The target is a NIPSNAP domain-containing protein from Actinomycetes.

Target sequence: MTSASLCCPIVELRQYTVHANRRDDLITLFDREFVETQEVLGMRLIGQFRDLDRPDRFVWIRGFADMPTRMEALTAFYSGPVWKQHGAAANVTMIDVDDVHLLHPVDDGAGFPFPGVGEPVERPPADATLTPSSRVEVIVCPVDGDLDEFGRFFAAEVEPQLGGTPLARLETDPSPNTYPALPVRPDENAYVRVARFDDADTYAEYRAARERRPELRAELAKRLTGPPAVLRLAPTARSLLR

Starting minibinder sequence: GNMTREELEELARELVEEFKAEKRRNGEEPSEEDFRDFLINAYFELRFEHPELDKEAWDEFKELLKEFLRE

Folding the sequences together gives this model.
């Protein structure tokens, strides 16, 4: 067993809306130029994904050691030479990049099973295009009330009935946003579950089984301010979570 | 430094004037797509030069751009 538990103390789940037919342009640029170049500045690029339901949505997850180092890393990257060289090409693909959840693991063992900021990781080459067969699901629950209480409920009553490999259990980080140029969702109170499936068929079976459990949806609904958002994702070639 | 609201307005006016001047130099009439792209790109190109400005300030900036484009 090799668990690199607790990646990372601060996590961003980012959902970009891009121009029609420009998502793969952004992914090619991002996977080539923006992964290691962010990591050398104190970030962990946890994953990059295509949204399978919305072809205009690019989703990615990054982590940080804490809020102060997040501010420093973002400042260094967006004022640095890589962004100066490649940022314009990224910007022309984008419509809205402000849909961001600022999160942290619900407890010490709830982070992603990857090495933390600064630790070496292996990825396919920068020009890799072979997409993994895996699927990733992100469930964002808008919680009504206490996040700790909801997290205990979810772990005790929901997780045993779900499936897949739960990789991370996260909740809204209440810290003020110290880098305003990159907005985050205001006034959020969310619980977020991330899970991976070996392939599309396994994921389809999991989805079908869940759709046959209306009582679970009803129990969740009692504790939420609205329906969960469910992201159905396929990793890019260079995603660490793949 | 923090950019004042007056400085933000002045920047918006300068960008619109430059956009219109570029179109005139090229002998072009701006399309609706040109206007939408101008608004999006102005925000994306400038936000990291003024990282202290939040989303509300940039939403106001976009409205100023739209107003000056109509002038």
């Amino acid at each position: 067993m090799t668990s690199a538990s607790l990646c990372c103390p601060i996590v961003e789940l980012r959902q970009y809306t891009v121009h029609a037919n420009r998502r793969d342009d952004l992914i090619t640029l991002f996977d080539r130029e923006f992964v290691e170049t962010q990591e050398v500045l104190g970030m962990r690029l946890i994953g990059q994904f295509r949204d399978l339901d919305r072809p205009d949505r690019f989703v990615w997850i990054r982590g940080f050691a804490d809020m102060p180092t997040r501010m420093e890393a973002l400042t260094a990257f967006y004022s640095g030479p890589v962004w100066k060289q490649h940022g314009a090409a990224a910007n022309v693909t984008m419509i809205d990049v402000d849909d961001v959840h600022l999160l942290h693991p619900v407890d010490d063992g709830a982070g992603f099973p990857f090495p933390g900021v600064g630790e070496p990781v292996e990825r396919p080459p920068a020009d890799a295009t072979l997409t993994p067969s895996s699927r990733v699901e992100v469930i964002v629950c808008p919680v009504d009330g206490d996040l700790d209480e909801f997290g205990r409920f979810f772990a005790a009553e929901v997780e045993p009935q779900l499936g897949g490999t739960p990789l991370a259990r996260l909740e809204t980080d209440p810290s003020p946003n110290t880098y305003p140029a990159l907005p985050v969702r205001p006034d959020e109170n969310a619980y977020v579950r991330v899970a991976r499936f070996d392939d599309a068929d396994t994921y389809a079976e999991y989805r079908a089984a869940r759709e046959r459990r209306p009582e679970l949806r009803a129990e969740l609904a009692k504790r939420l301010t609205g329906p969960p958002a469910v992201l159905r994702l396929a990793p890019t070639a260079r995603s660490l979570l793949r | 430094g923090n950019m004042t609201r007056e400085e933000l307005e002045e920047l918006a006016r300068e960008l619109v004037e430059e956009f219109k001047a570029e179109k005139r130099r090229n002998g072009e009439e701006p399309s609706e797509e040109d206007f939408r792209d101008f608004l999006i790109n102005a925000y994306f190109e400038l936000r990291f030069e003024h990282p202290e400005l939040d989303k509300e300030a940039w939403d106001e900036f976009k409205e100023l751009l739209k107003e000056f484009l109509r002038e």

All structures and binding effects described here, however plausible, are computed predictions rather than measurements.

## Variant 1: p.Lys55Glu

Predicted binding of p.Lys55Glu versus the starting design: far weaker. Binder Lys55, in helix 3, forms a salt bridge with target Asp98 and packs against target Pro183. With glutamate, no reliable bound arrangement emerges, plausibly because an acid now faces an acid.

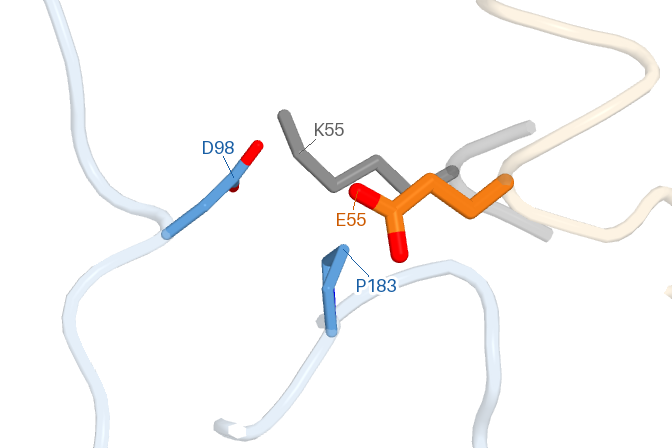
Close-up of p.Lys55Glu, with the old side chain gray, the new one orange, and target Asp98 and Pro183 blue. Dashes in these pictures mark polar contacts in a single prediction; the text goes by what most predictions agree on, which may be fewer bonds.

## Variant 2: p.Asn41Val

For p.Asn41Val, predicted binding is lower. Neither side chain at this helix 2 position touches the target consistently, but binder Phe48 loses contact with target Ala181. Valine branches at its β-carbon, which suits helices poorly, so the effect may be indirect.

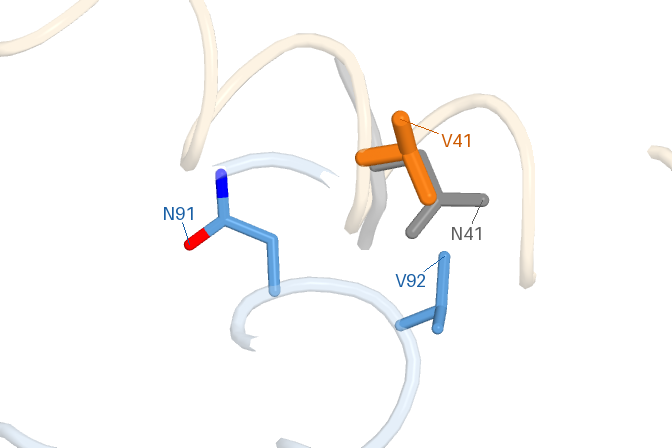
p.Asn41Val with target Asn91 and Val92.

## Variant 3: p.Leu53Gln

Bottom line on p.Leu53Gln: improved predicted binding. In the binder's loop, leucine only grazes target Pro180 and Ala181, and glutamine makes no lasting contact. The binder shifts, bringing its Arg36, Asp37 and Ile40 against target His19, Val92 and Asn91, respectively.

In exchange, binder Phe48 leaves target Tyr179, binder Lys55 leaves target Pro183, and binder Pro51 loses its backbone hydrogen bond to target Ala181. The gain probably comes from reseating helix 2. This variant becomes the current lead.

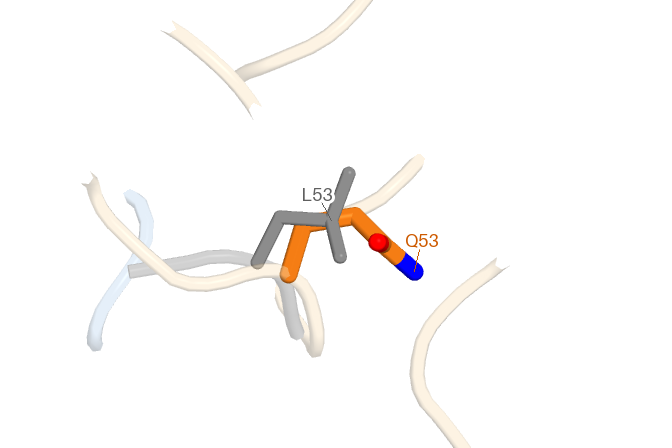
p.Leu53Gln, with no target residue near enough to draw.

## Variant 4: p.Phe48Tyr

With p.Phe48Tyr, the binder is expected to bind about as tightly as the current lead. Binder Phe48, in helix 2, nestles against target Tyr78, Trp83 and Leu182. Tyrosine keeps these partners and adds target Ala181. This largely hydrophobic patch seems to accept either ring, and phenylalanine stays.

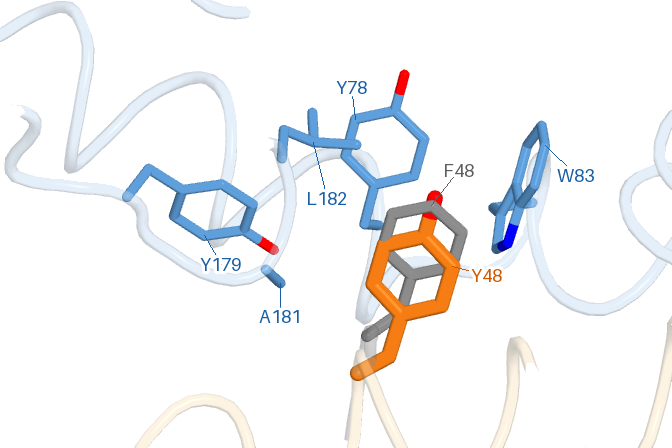
p.Phe48Tyr with target Tyr78, Trp83, Tyr179, Ala181 and Leu182.

## Variant 5: p.Pro51Phe

Predicted binding of p.Pro51Phe versus the current lead: much weaker. Pro51, in the binder's loop, rests on target Tyr179, whereas the variant cannot be placed on the target with confidence. Proline's compact, rigid ring may shape the loop in a way that bulky phenylalanine cannot.

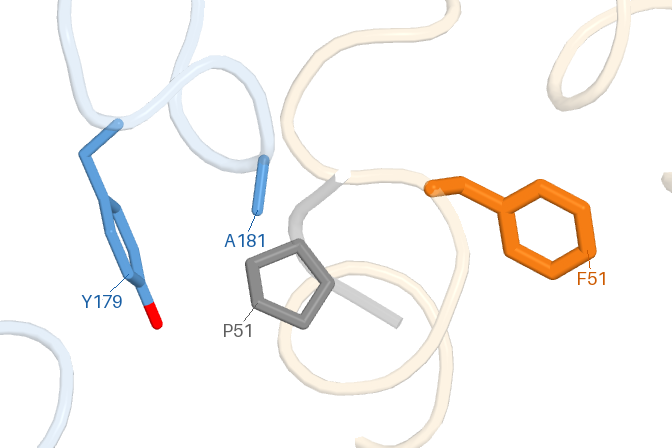
p.Pro51Phe laid onto the earlier design's pose, with target Tyr179 and Ala181.

## Variant 6: p.Phe44His

For p.Phe44His, modelled binding is far lower. From helix 2, binder Phe44 lies across target Asn91, Met94 and Val97. Histidine retains only Asn91. Its smaller, more polar ring is probably a poor partner for the nonpolar methionine and valine.

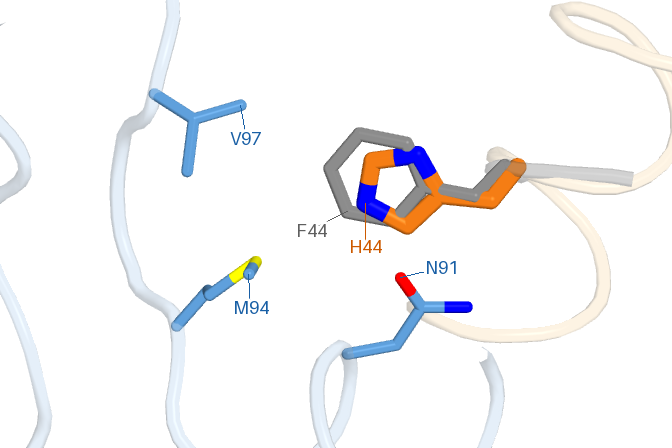
p.Phe44His with target Asn91, Met94 and Val97.

## Variant 7: p.Phe44Asn

Bottom line on p.Phe44Asn: much poorer predicted binding. Asparagine packs against and hydrogen-bonds to target Asn91, and binder Pro51 regains its backbone bond to target Ala181. Yet, like histidine, it abandons target Met94 and Val97. Added hydrogen bonds apparently cannot replace a large hydrophobic side chain here.

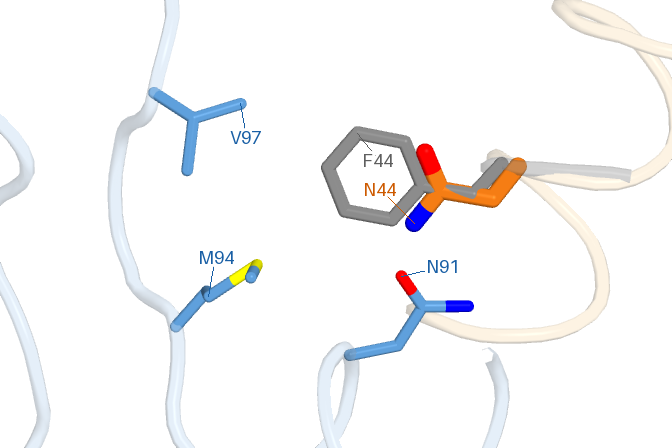
p.Phe44Asn with target Asn91, Met94 and Val97.

## Variant 8: p.Asn41Thr

With p.Asn41Thr, the binder is expected to bind far less tightly. In the current lead, binder Asn41 now packs on target Ala88 and hydrogen-bonds to target Asn91. Threonine yields no dependable model of the complex. It may be too short for that bond and, like valine, is β-branched, which could disturb helix 2.

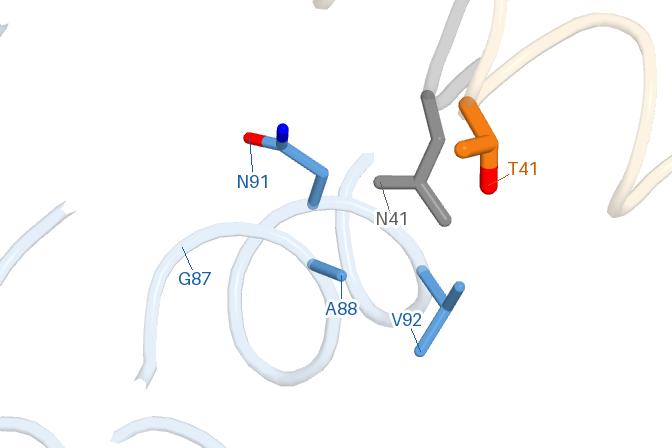
p.Asn41Thr with target Gly87, Ala88, Asn91 and Val92.

## Variant 9: p.Arg47Lys

Predicted binding of p.Arg47Lys versus the current lead: weaker. Binder Arg47, in helix 2, both forms a salt bridge with target Asp98 and hydrogen-bonds to the backbone of target Ala181. Lysine keeps that bond and packs on Ala181, but loses Asp98.

Elsewhere, binder Phe48 and Pro51 recover target Tyr179 and Ala181, respectively, while binder Trp58 loses target Pro183. Arginine's broad guanidinium group probably spans both partners better than lysine's amine.

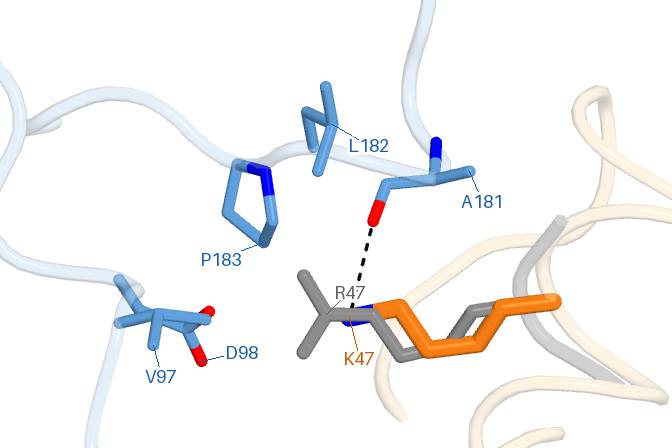
p.Arg47Lys with target Val97, Asp98, Ala181, Leu182 and Pro183.

## Variant 10: p.Trp58Tyr

For p.Trp58Tyr, predicted binding is higher. Binder Trp58, in helix 3, covers target Pro180, Ala181 and Pro183. Tyrosine gives up Pro183, which binder Lys55 takes over, and binder Pro51 restores its backbone bond to target Ala181. The smaller ring may let this target loop settle closer. The variant becomes the current lead.

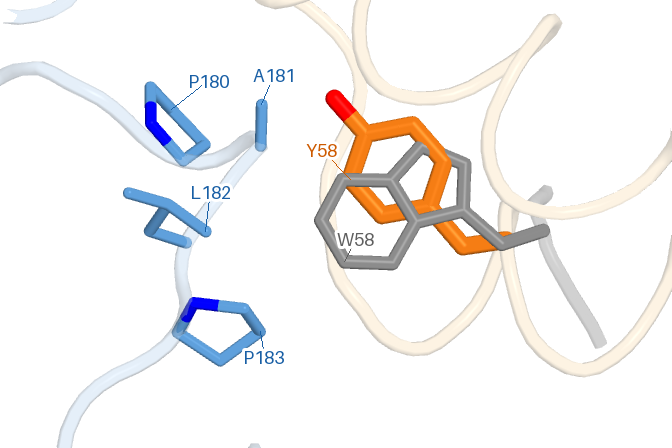
p.Trp58Tyr with target Pro180, Ala181, Leu182 and Pro183.

## Variant 11: p.Asn26Arg

Bottom line on p.Asn26Arg: predicted binding essentially unaffected. This helix 1 position has no persistent target contact with either residue, so the added charge likely finds no partner. The substitution is not kept.

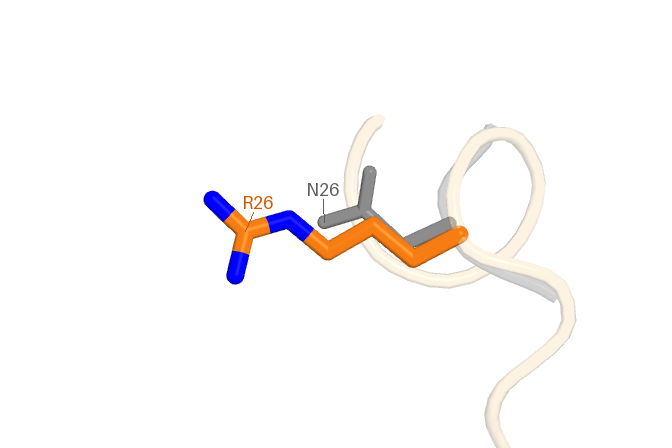
p.Asn26Arg, with no target residue close enough to show.

## Variant 12: p.Lys55Gly

With p.Lys55Gly, the binder is expected to bind less tightly. Glycine forfeits the salt bridge to target Asp98 and the packing on target Pro183, and binder Phe44 slips off target Met94. Glycine may also loosen helix 3. Removing the charge seems less costly than reversing it, although the glutamate variant was made in an earlier design.

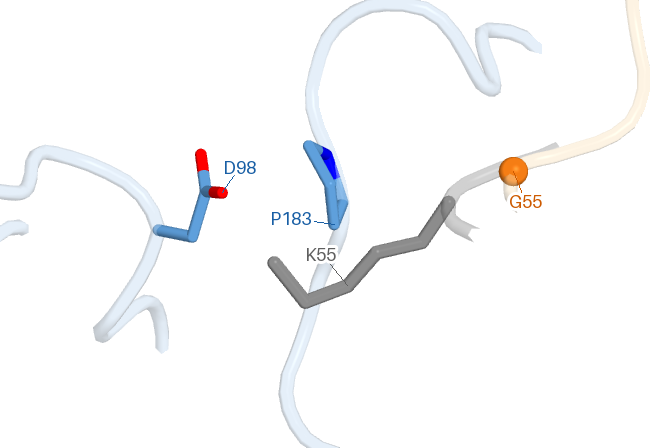
p.Lys55Gly with target Asp98 and Pro183.

## Variant 13: p.Arg36Phe

Predicted binding of p.Arg36Phe versus the current lead: far weaker. Binder Arg36, in helix 2, leans on target His19 and sits near the like charge of target Arg22. Phenylalanine keeps His19 and removes that repulsion, while binder Phe44 loses target Met94. The contacts do not explain so large a drop.

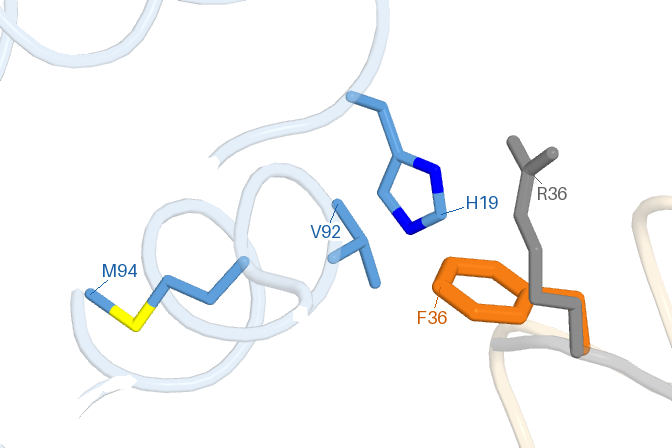
p.Arg36Phe with target His19, Val92 and Met94.

## Variant 14: p.Arg36Asn

For p.Arg36Asn, modelled binding is about steady. Asparagine lets go of target His19, while binder Glu33 and Asp37 form salt bridges with target Arg22, perhaps because the nearby positive charge is gone. The changes may cancel, and the current lead stands.

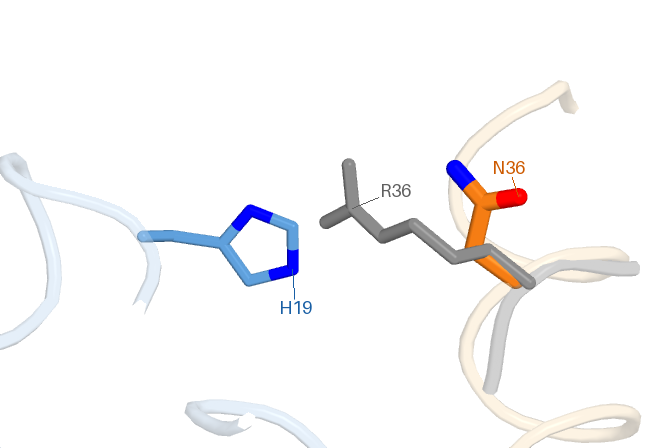
p.Arg36Asn with target His19.

## Variant 15: p.Arg36Ser

Bottom line on p.Arg36Ser: predicted binding largely unaffected. Serine also loses target His19, this time without new salt bridges. That contact therefore looks dispensable, or worth about as much as the repulsion from target Arg22 costs. Arginine remains.

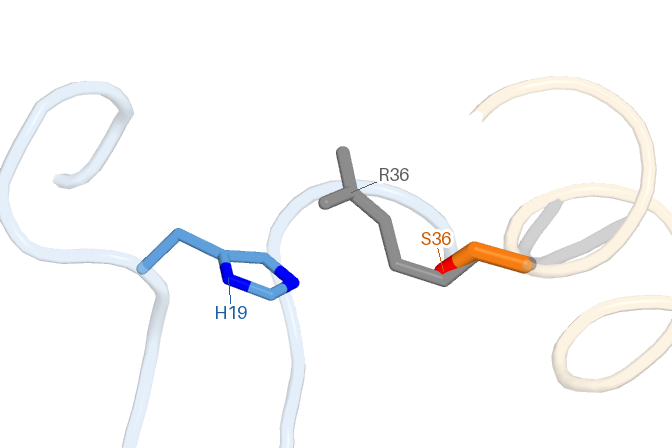
p.Arg36Ser with target His19.

## Variant 16: p.Asp37Gly

With p.Asp37Gly, the binder is expected to bind less tightly. Binder Asp37, in helix 2, packs against target Val92, which glycine merely brushes. Lost packing and a more flexible helix could both contribute.

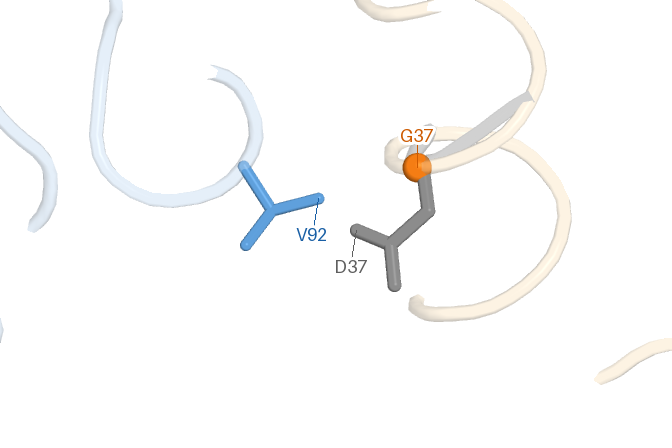
p.Asp37Gly with target Val92.

## Variant 17: p.Glu52Phe

Predicted binding of p.Glu52Phe versus the current lead: stronger. In the binder's loop, glutamate has only a glancing contact with target Pro180. Phenylalanine packs against target Met71, Tyr179 and Pro180, a hydrophobic patch well suited to an aromatic ring.

That packing apparently outweighs the losses: binder Phe44 leaves target Met94, and binder Lys55 leaves target Asp98 and Pro183. The substitution is kept.

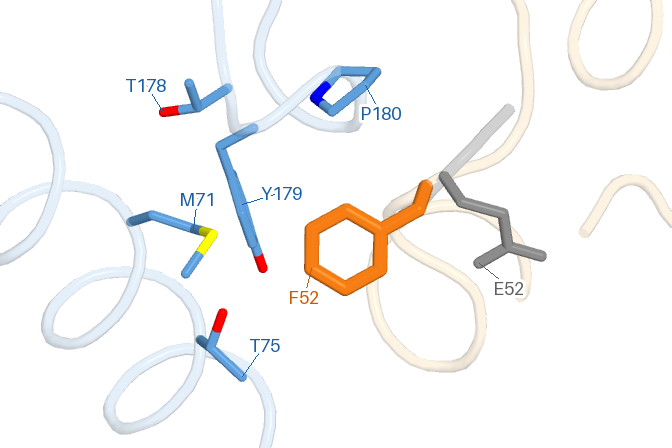
p.Glu52Phe with target Met71, Thr75, Thr178, Tyr179 and Pro180.

## What the target wants

The best design overall is p.Glu52Phe/p.Leu53Gln/p.Trp58Tyr. It is predicted to bind far better than the starting design, with a confidently modelled interface.

Final sequence: GNMTREELEELARELVEEFKAEKRRNGEEPSEEDFRDFLINAYFELRFEHPFQDKEAYDEFKELLKEFLRE

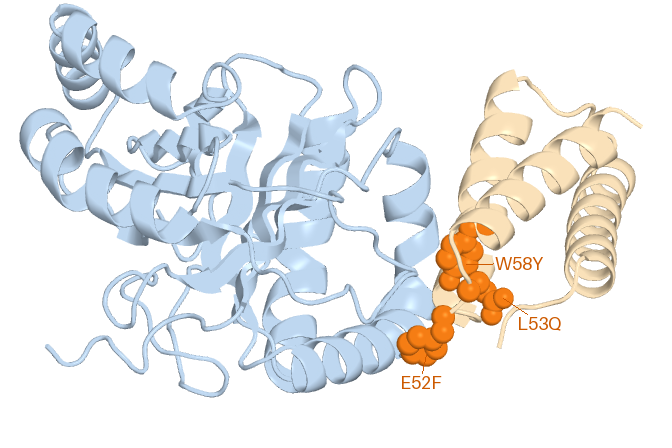
The final complex, with the target pale blue, the binder pale orange, and side chains that differ from the start as orange spheres.

The predictions favor an interface carried by binder helix 2 and the following loop. Aromatic side chains suit binder position 44, against target Asn91 and Val97; position 48, against target Tyr78, Trp83 and Leu182; and position 52, against target Met71, Tyr179 and Pro180. Phenylalanine serves at each, and tyrosine does as well at 48.

Around this core, they favor binder Asn41 for its hydrogen bond to target Asn91, binder Arg47 to link target Asp98 with Ala181, and binder Pro51 against target Tyr179. Binder Asp37 and Ile40 cover target Val92. In the binder, glutamine is preferred to leucine at 53, and tyrosine to tryptophan at 58. Lysine beats the alternatives tried at 55, although its salt bridge is absent from the final model.

Binder position 26 accepts arginine, and 36 accepts small polar residues. The predictions argue against smaller polar side chains at 44, β-branched ones at 41, lysine at 47, phenylalanine at 36 or 51, glycine at 37 or 55, and an acid at 55 near target Asp98.